# Nanobody substitutions against flagellar protein FliT

The target is Bacillus flagellar protein FliT: MDRLNHLLQLTESLIKLTKTSIKNEREHQIEQMDKLLAERDVNIKHLKPPYSPEEIEKGRVLVQLDQQLRKQLEAFKMEIKKDIIQLKVTKQSTQKYVSPYEQQSMDGMFYDKRK

The starting nanobody (VHH), numbered sequentially along its chain, is: QVQLVESGGGLVQPGGSLRLSCAASGFIFIIATMYWVRQAPGKGPEWLSHMKGFGGDTKYTDSVKGRFTISRDNAKNTLYLQMNSLKPDDTAVYYCVATTLSDPTRKYWGQGTQVTVSS

Co-folded model of the target and the binder:
């Protein structure tokens, strides 16, 4: 089959999977996300020139879906962070403290020069 | 594995031109979003331009729009920045940056190339 079609399907599945956060099934969602991301990585490594005009157009769609996936992954991570912060607030209500650490760790992701 | 190597920097007079190159290896170039970023002395990094994979969107920050042109050659795995009408304020280290689909949360940086615009 078309190597770009498989990448499109994997990316669409990831977008769909990350669109909803179901607290009771979150661990299962994360496991499925990890499997789909790993399969996507394998298929990306098989991309080699030359590319047909049809593959170029499908590739442009893939790039747009990847941008959407990045937004969905960030939203999913923020939802988990919110739940963790809320659990800490409820458990620490007698001490009345909320950790600012969760919000600060996000600022450094875009500007790391080396990872 | 991932390697980005910039070249083409140097000293140039105001109003002059330079063409920067970035040779890329260790990843699937055609699918990558490629960026040019610069850092002037005493300032933080400034995003200048990017080009999405497969010849997708190309965008520029306002300060370089009309003067700088980003392009790529997928056969040579090379990203370019054509810089025209250079000003002293363009003096900086210029970096090539890539984001790959295999790890969408990570950006890969080159070592940078120095551009100095001075009389």
């Amino acid at each position: 089959m078309d190597r770009l079609n498989h990448l499109l399907q994997l990316t669409e599945s990831l977008i769909k999977l990350t669109k909803t956060s179901i607290k009771n099934e979150r661990e299962h969602q994360i496991e499925q996300m990890d499997k789909l991301l790993a399969e996507r990585d394998v298929n990306i490594k098989h991309l080699k020139p030359p590319y047909s005009p049809e593959e170029i157009e499908k590739g442009r769609v893939l790039v747009q879906l990847d941008q959407q996936l990045r937004k969905q992954l960030e939203a999913f991570k923020m939802e988990i962070k919110k739940d963790i912060i809320q659990l800490k607030v409820t458990k620490q209500s007698t001490q009345k403290y909320v950790s600012p650490y969760e919000q600060q760790s996000m600022d450094g992701m875009f500007y790391d020069k080396r990872k | 594995q991932v390697q980005l190597v910039e070249s083409g920097g140097g000293l140039v007079q105001p109003g002059g031109s330079l063409r920067l190159s970035c040779a890329a290896s260790g990843f699937i170039f055609i699918i990558a979003t490629m960026y040019w970023v610069r850092q002037a002395p005493g300032k933080g990094p400034e995003w200048l331009s990017h080009m999405k994979g497969f010849g997708g969107d190309t965008k520029y920050t306002d300060s370089v729009k009309g003067r700088f042109t980003i392009s790529r050659d997928n056969a040579k795995n090379t990203l370019y920045l054509q810089m025209n009408s250079l000003k002293p304020d363009d003096t900086a280290v210029y970096y090539c940056v890539a984001t790959t689909l295999s790890d969408p949360t990570r950006k890969y940086w080159g070592q940078g190339t120095q551009v100095t615009v001075s009389s």

All structures and changes in binding described here are computed predictions, not laboratory measurements.

## Ile30→Leu

Ile30→Leu in CDR1 is predicted to weaken binding relative to the starting design. Isoleucine rests against Tyr51 in a FliT loop, whereas the leucine variant cannot be placed reliably on the target. The two side chains are equal in size, so the position of the branch may matter. Ile30 stays.

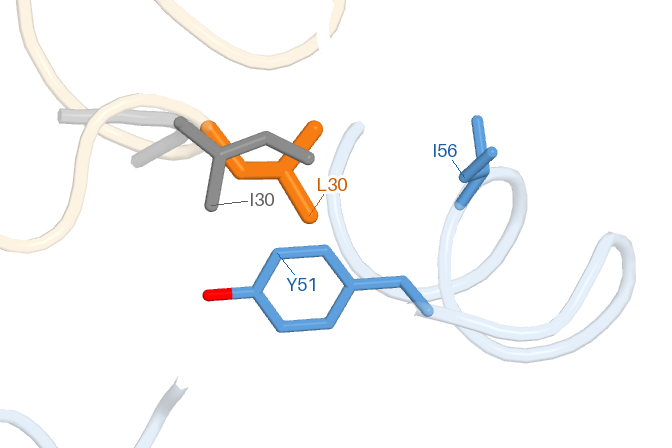
Ile30→Leu near FliT Tyr51 and Ile56, with the old side chain in gray, the new one in orange and target residues in blue. Dashes in these pictures mark polar contacts in a single prediction; the description keeps to bonds found in a majority of the models.

## Leu101→Phe

Predicted affinity is much higher with Leu101→Phe in CDR3. Leucine touches FliT Ile44, Leu62 and Asp66 and makes a backbone hydrogen bond to Arg40. In a shifted pose, phenylalanine lies against Arg40, Ile44 and Asp66, with its backbone bonded to Arg70, and nanobody Ile30 also reaches FliT Leu47.

The broad ring probably suits this helical surface, where it can cover both an isoleucine and the carbon portions of charged side chains. Phe101 is carried forward.

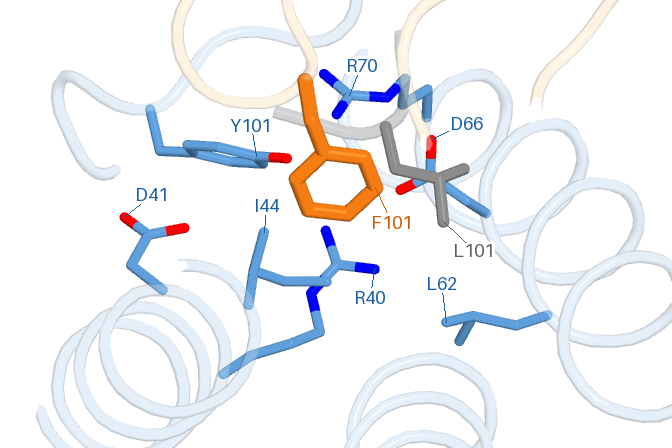
Leu101→Phe among FliT residues including Arg40, Ile44, Leu62, Asp66 and Arg70.

## Asp103→Trp

Asp103→Trp, also in CDR3, is predicted to be beneficial. Aspartate has no stable partner, while tryptophan spreads over FliT Arg70, Leu73 and Glu74, plausibly burying helix surface that the short, charged side chain leaves open.

The pose moves as well. Nanobody Thr100 gains a backbone hydrogen bond to FliT Arg70, and Phe101 adds one to Arg40 along with contact to Leu62. Nanobody Ile30 and Pro104 lose their packing against Leu47 and Arg70, respectively. This variant becomes the best design so far.

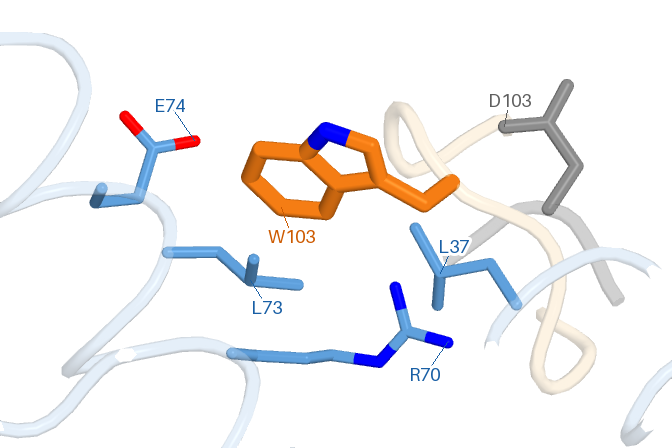
Asp103→Trp beside FliT Leu37, Arg70, Leu73 and Glu74, with the previous nanobody laid onto the new pose.

## Ile28→Leu + Ile31→Leu + Phe101→Trp

Together, Ile28→Leu + Ile31→Leu + Phe101→Trp are computed to be strongly unfavorable. In CDR1, position 28 keeps FliT Ile44 but loses Lys45 and Leu47, while position 31 trades Ile44 for Leu47. Trp101 retains most of phenylalanine's partners but gives up Val63 and the backbone bond to Arg40. Nanobody Thr100 loses its bond to Arg70, although Phe54 picks up FliT Tyr51.

The larger ring may displace CDR3, but its effect cannot be separated from the CDR1 changes. None is kept.

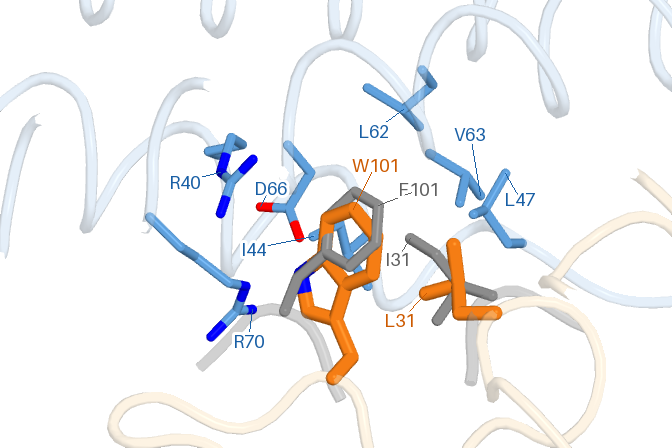
Phe101→Trp and Ile31→Leu with FliT residues including Arg40, Ile44, Leu47, Val63 and Arg70.

## Ile28→Met

The predicted effect of Ile28→Met is negative. Both side chains contact FliT Ile44, Lys45 and Leu47, so the contacts do not explain the difference. One possibility is that flexible methionine costs more to hold in place than a β-branched residue. The design keeps isoleucine.

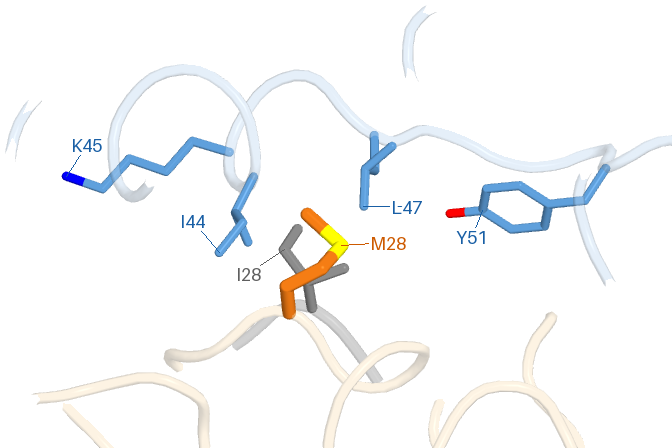
Ile28→Met beside FliT Ile44, Lys45, Leu47 and Tyr51.

## Arg106→Lys

Arg106→Lys is predicted to be neutral. Neither residue makes a lasting contact with FliT from this CDR3 position, and the positive charge is preserved, which may explain the indifference. The best design so far is unchanged.

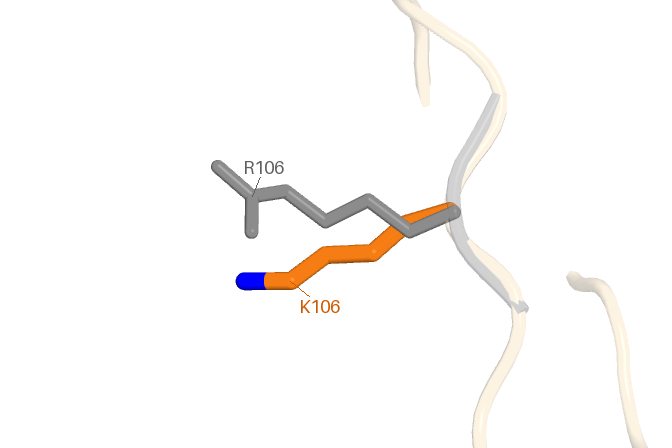
Arg106→Lys, with no FliT residue near enough to be drawn.

## Gly53→Asp + Gly55→Met + Gly56→Leu

Predicted affinity is far lower with Gly53→Asp + Gly55→Met + Gly56→Leu. These CDR2 glycines only graze FliT, Gly53 at Val63 and the other two at Arg60. The variant has no dependable pose from which to read new contacts. Added side chains could crowd the target or restrict a loop shape that glycine permits, and all three are set aside.

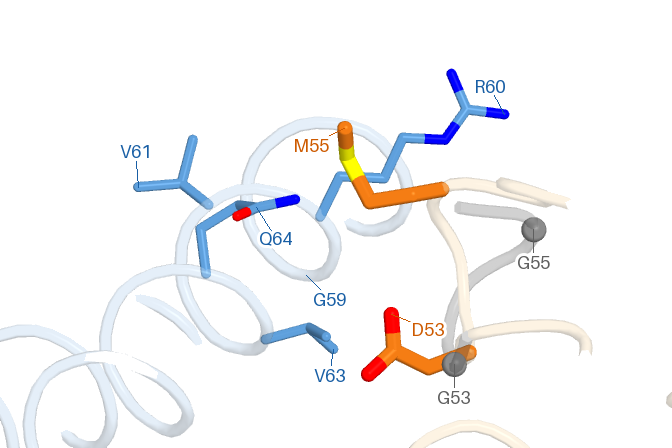
Gly55→Met and Gly53→Asp near FliT Arg60, Val63 and Gln64, with the variant laid onto the earlier design's pose.

## Gly55→Glu

Gly55→Glu leaves predicted affinity about the same. The pose shifts, and a glancing contact with FliT Arg60 becomes a backbone hydrogen bond. There appears to be room for a side chain here, but the carboxylate forms no salt bridge with the arginine. The substitution is not adopted.

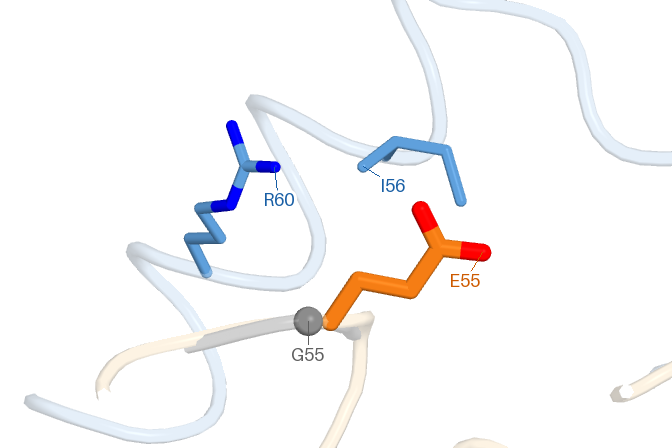
Gly55→Glu next to FliT Ile56 and Arg60.

## Ile28→Asn + Gly53→Lys + Gly56→Asp

The combination Ile28→Asn + Gly53→Lys + Gly56→Asp is predicted to weaken binding greatly. Asn28 hydrogen bonds to the backbone of FliT Leu47 but loses isoleucine's packing against Ile44, Lys45 and Leu47. Where the glycines made little contact, Lys53 now leans on Val63 and Asp56 forms a salt bridge with Arg60. Nanobody Phe54 replaces Lys52 against Val63, and Thr100 loses its bond to FliT Arg70.

The new polar contacts seem not to repay the lost packing or loop freedom, though no single substitution can be blamed. The variant is dropped.

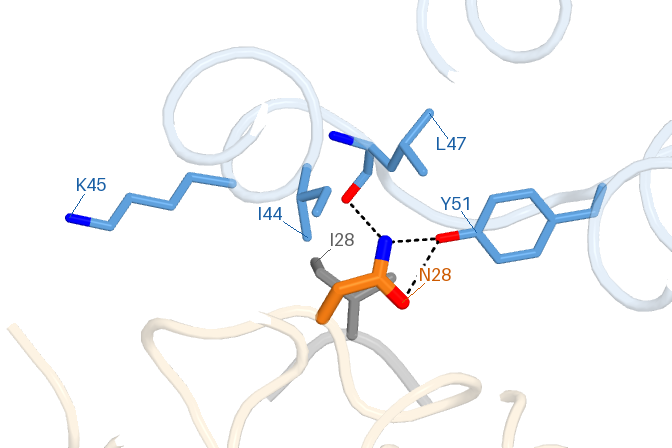
Ile28→Asn beside FliT Ile44, Lys45, Leu47 and Tyr51.

## Gly55→Met

On its own, Gly55→Met is computed to be neutral. Methionine reaches FliT Ile56 and makes a backbone hydrogen bond to Arg60, which glycine only brushes, yet these additions bring no clear predicted gain. This suggests that the earlier triple glycine replacement suffers from positions 53 or 56, or from the combination. Met55 is not kept.

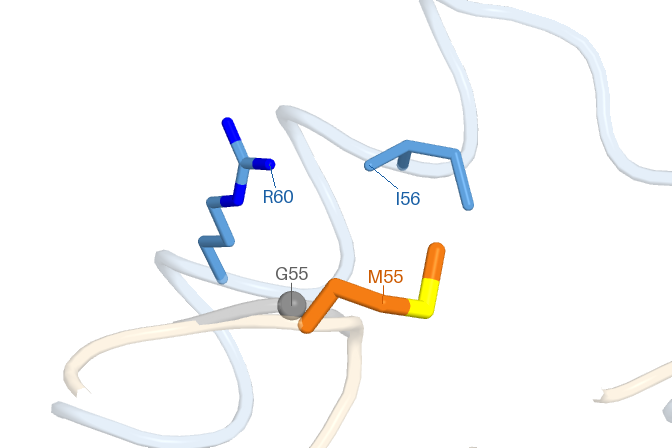
Gly55→Met next to FliT Ile56 and Arg60.

## Ile30→Ser + Phe54→Ile + Trp103→Ala

Ile30→Ser + Phe54→Ile + Trp103→Ala is predicted to be highly deleterious. It shrinks a hydrophobic side chain in every CDR: Ile30 against FliT Tyr51; Phe54 against Leu4, Ile56, Gly59 and Arg60; and Trp103 against Arg70, Leu73 and Glu74. No trustworthy pose emerges. Loss of nonpolar surface is a likely cause, with each position's share unknown, and all three residues stay as they were.

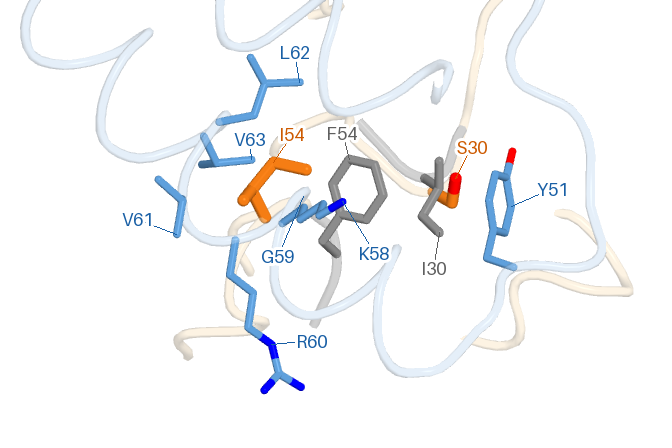
Phe54→Ile and Ile30→Ser near FliT Tyr51, Gly59, Arg60 and Val63, with the variant laid onto the earlier design's pose.

## Ile28→Thr + Gly55→Asp + Asp57→Glu

The variant with Ile28→Thr + Gly55→Asp + Asp57→Glu is predicted to bind more strongly. Thr28 gives up FliT Lys45 but keeps Ile44 and Leu47, adding a hydrogen bond to the Ile44 backbone. Asp55 gains a backbone bond to Arg60, while CDR2 position 57 has no steady partner before or after. The pose shifts, and nanobody Ile30 regains FliT Leu47.

Threonine may help by combining isoleucine's β-branch with a hydroxyl, but its contribution is not isolated. All three substitutions enter the best design so far.

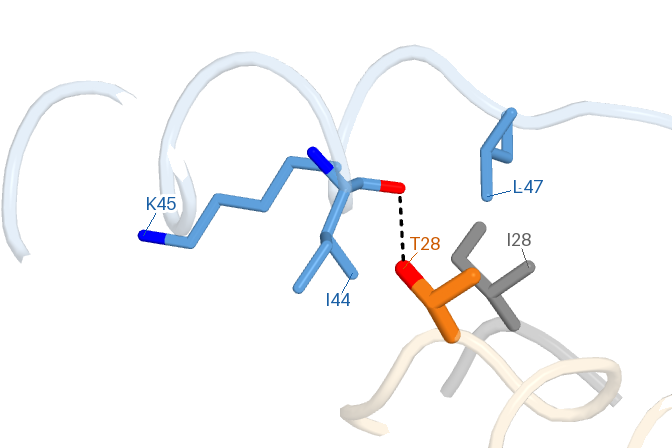
Ile28→Thr beside FliT Ile44, Lys45 and Leu47.

## Phe54→Tyr + Asp55→Asn + Thr105→Val

For Phe54→Tyr + Asp55→Asn + Thr105→Val, the predicted effect is strongly negative. Beforehand, Phe54 and Asp55 make backbone bonds to FliT Arg60, and Thr105 in CDR3 hydrogen bonds to Arg70; afterward, the nanobody's placement is uncertain. The variant adds a hydroxyl to a packed ring, removes a charge near Arg60 and removes a hydroxyl near Arg70. Any of these could contribute, and none is retained.

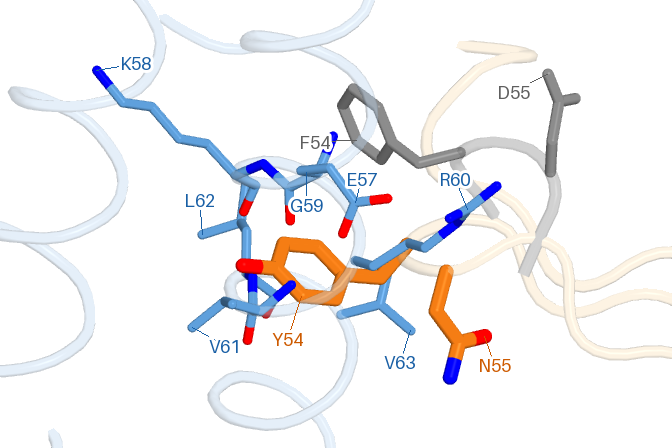
Phe54→Tyr and Asp55→Asn near FliT Glu57 through Val63, with the variant laid onto the earlier design's pose.

## Gly53→Tyr

Gly53→Tyr is computed to be unfavorable. Tyrosine presses against FliT Arg60 and Val63, which glycine only skims, and the pose changes. Nanobody Ile31 and Phe54 gain Val63, and Trp103 gains Leu69. In exchange, nanobody Ile30 loses Leu47, Lys52 loses Val63, and Phe54 no longer packs against Arg60. The added bulk seems to disturb better-fitting neighbors, so Gly53 stays.

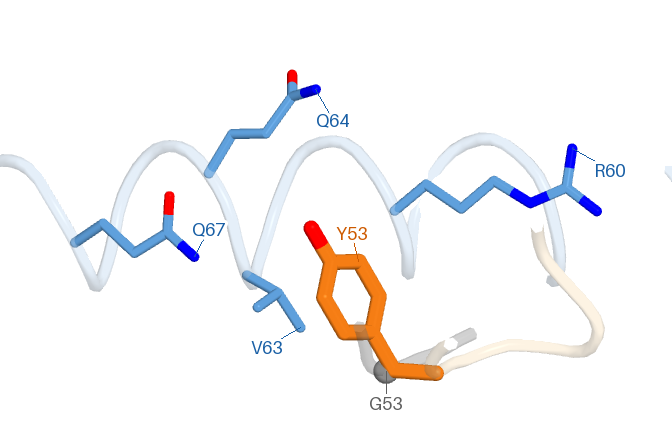
Gly53→Tyr with FliT Arg60, Val63, Gln64 and Gln67.

## Phe54→Leu

Phe54→Leu lowers predicted affinity sharply. Leucine preserves the contacts with FliT Ile56, Gly59 and Arg60, including the backbone bond, but does not reach Leu4. As the pose shifts, nanobody Thr28, Ile30 and Lys52 lose packing against Ile44, Leu47 and Val63, respectively, while Ile31 gains Val63. The longer, flat phenyl ring probably helps seat both CDR1 and CDR2, and it is retained.

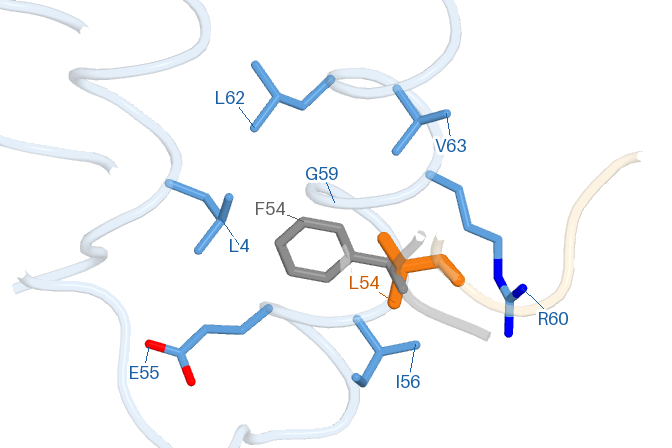
Phe54→Leu among FliT residues including Leu4, Ile56, Gly59 and Arg60.

## Phe54→His

Phe54→His is predicted to be severely deleterious. Phenylalanine fills the space by FliT Leu4, Ile56, Gly59 and Arg60, whereas the histidine variant yields no convincing pose. A smaller, polar ring appears unable to stand in for it, even though both are aromatic. Phe54 stays.

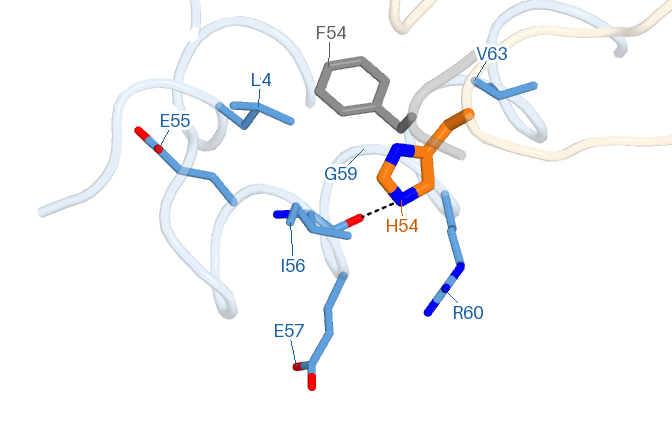
Phe54→His with FliT residues including Leu4, Ile56, Gly59 and Arg60.

## The final design and what FliT favors

The best design overall carries Ile28→Thr + Gly55→Asp + Asp57→Glu + Leu101→Phe + Asp103→Trp. Its predicted affinity is much higher than that of the starting nanobody, and its interface is modelled with confidence.

Its sequence is: QVQLVESGGGLVQPGGSLRLSCAASGFTFIIATMYWVRQAPGKGPEWLSHMKGFDGETKYTDSVKGRFTISRDNAKNTLYLQMNSLKPDDTAVYYCVATTFSWPTRKYWGQGTQVTVSS

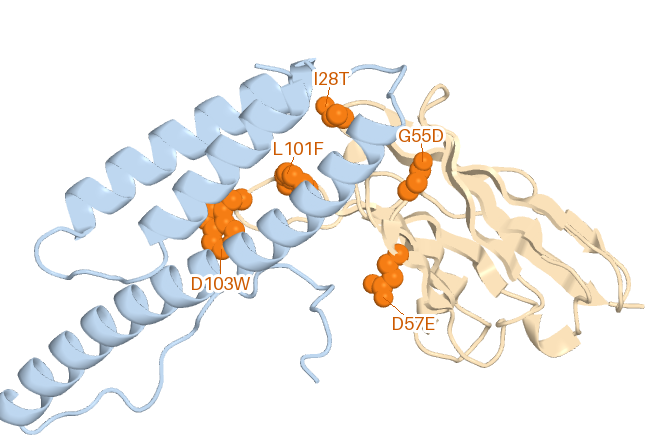
The whole final complex, with FliT in pale blue, the nanobody in pale orange and side chains that differ from the start as orange spheres.

The predictions favor an interface built on three aromatic nanobody residues. Phe54 sits by FliT Leu4, Ile56, Gly59 and Arg60, and seems to need both its size and its nonpolar ring. Phe101 covers Arg40, Ile44, Leu62, Val63 and Asp66, and is much preferred to leucine. Trp103 ends up against Leu73 and Glu74, and is preferred to aspartate.

Hydrogen bonds surround these rings in the model. FliT Arg70 bonds to nanobody Thr100, Phe101, Ser102 and Thr105, Arg60 to Phe54 and Asp55, and Gln67 to Lys52. Many involve the backbone, so preserving loop shape is likely important. Nanobody Tyr35 and framework Trp47 also meet FliT Phe110, and Lys107 meets Met109, though these positions are untested.

In CDR1, the predictions favor β-branched residues: isoleucine at 30, and isoleucine or threonine at 28, with threonine tested only in combination. Nanobody position 55 tolerates varied side chains, and 106 accepts lysine. The predictions argue against leucine or histidine at 54, tyrosine at 53, methionine at 28, leucine at 30, and replacing Gly53 and Gly56 together. Overall, they favor fitted aromatic side chains on FliT's helices, with small residues left where added bulk would unsettle the existing packing.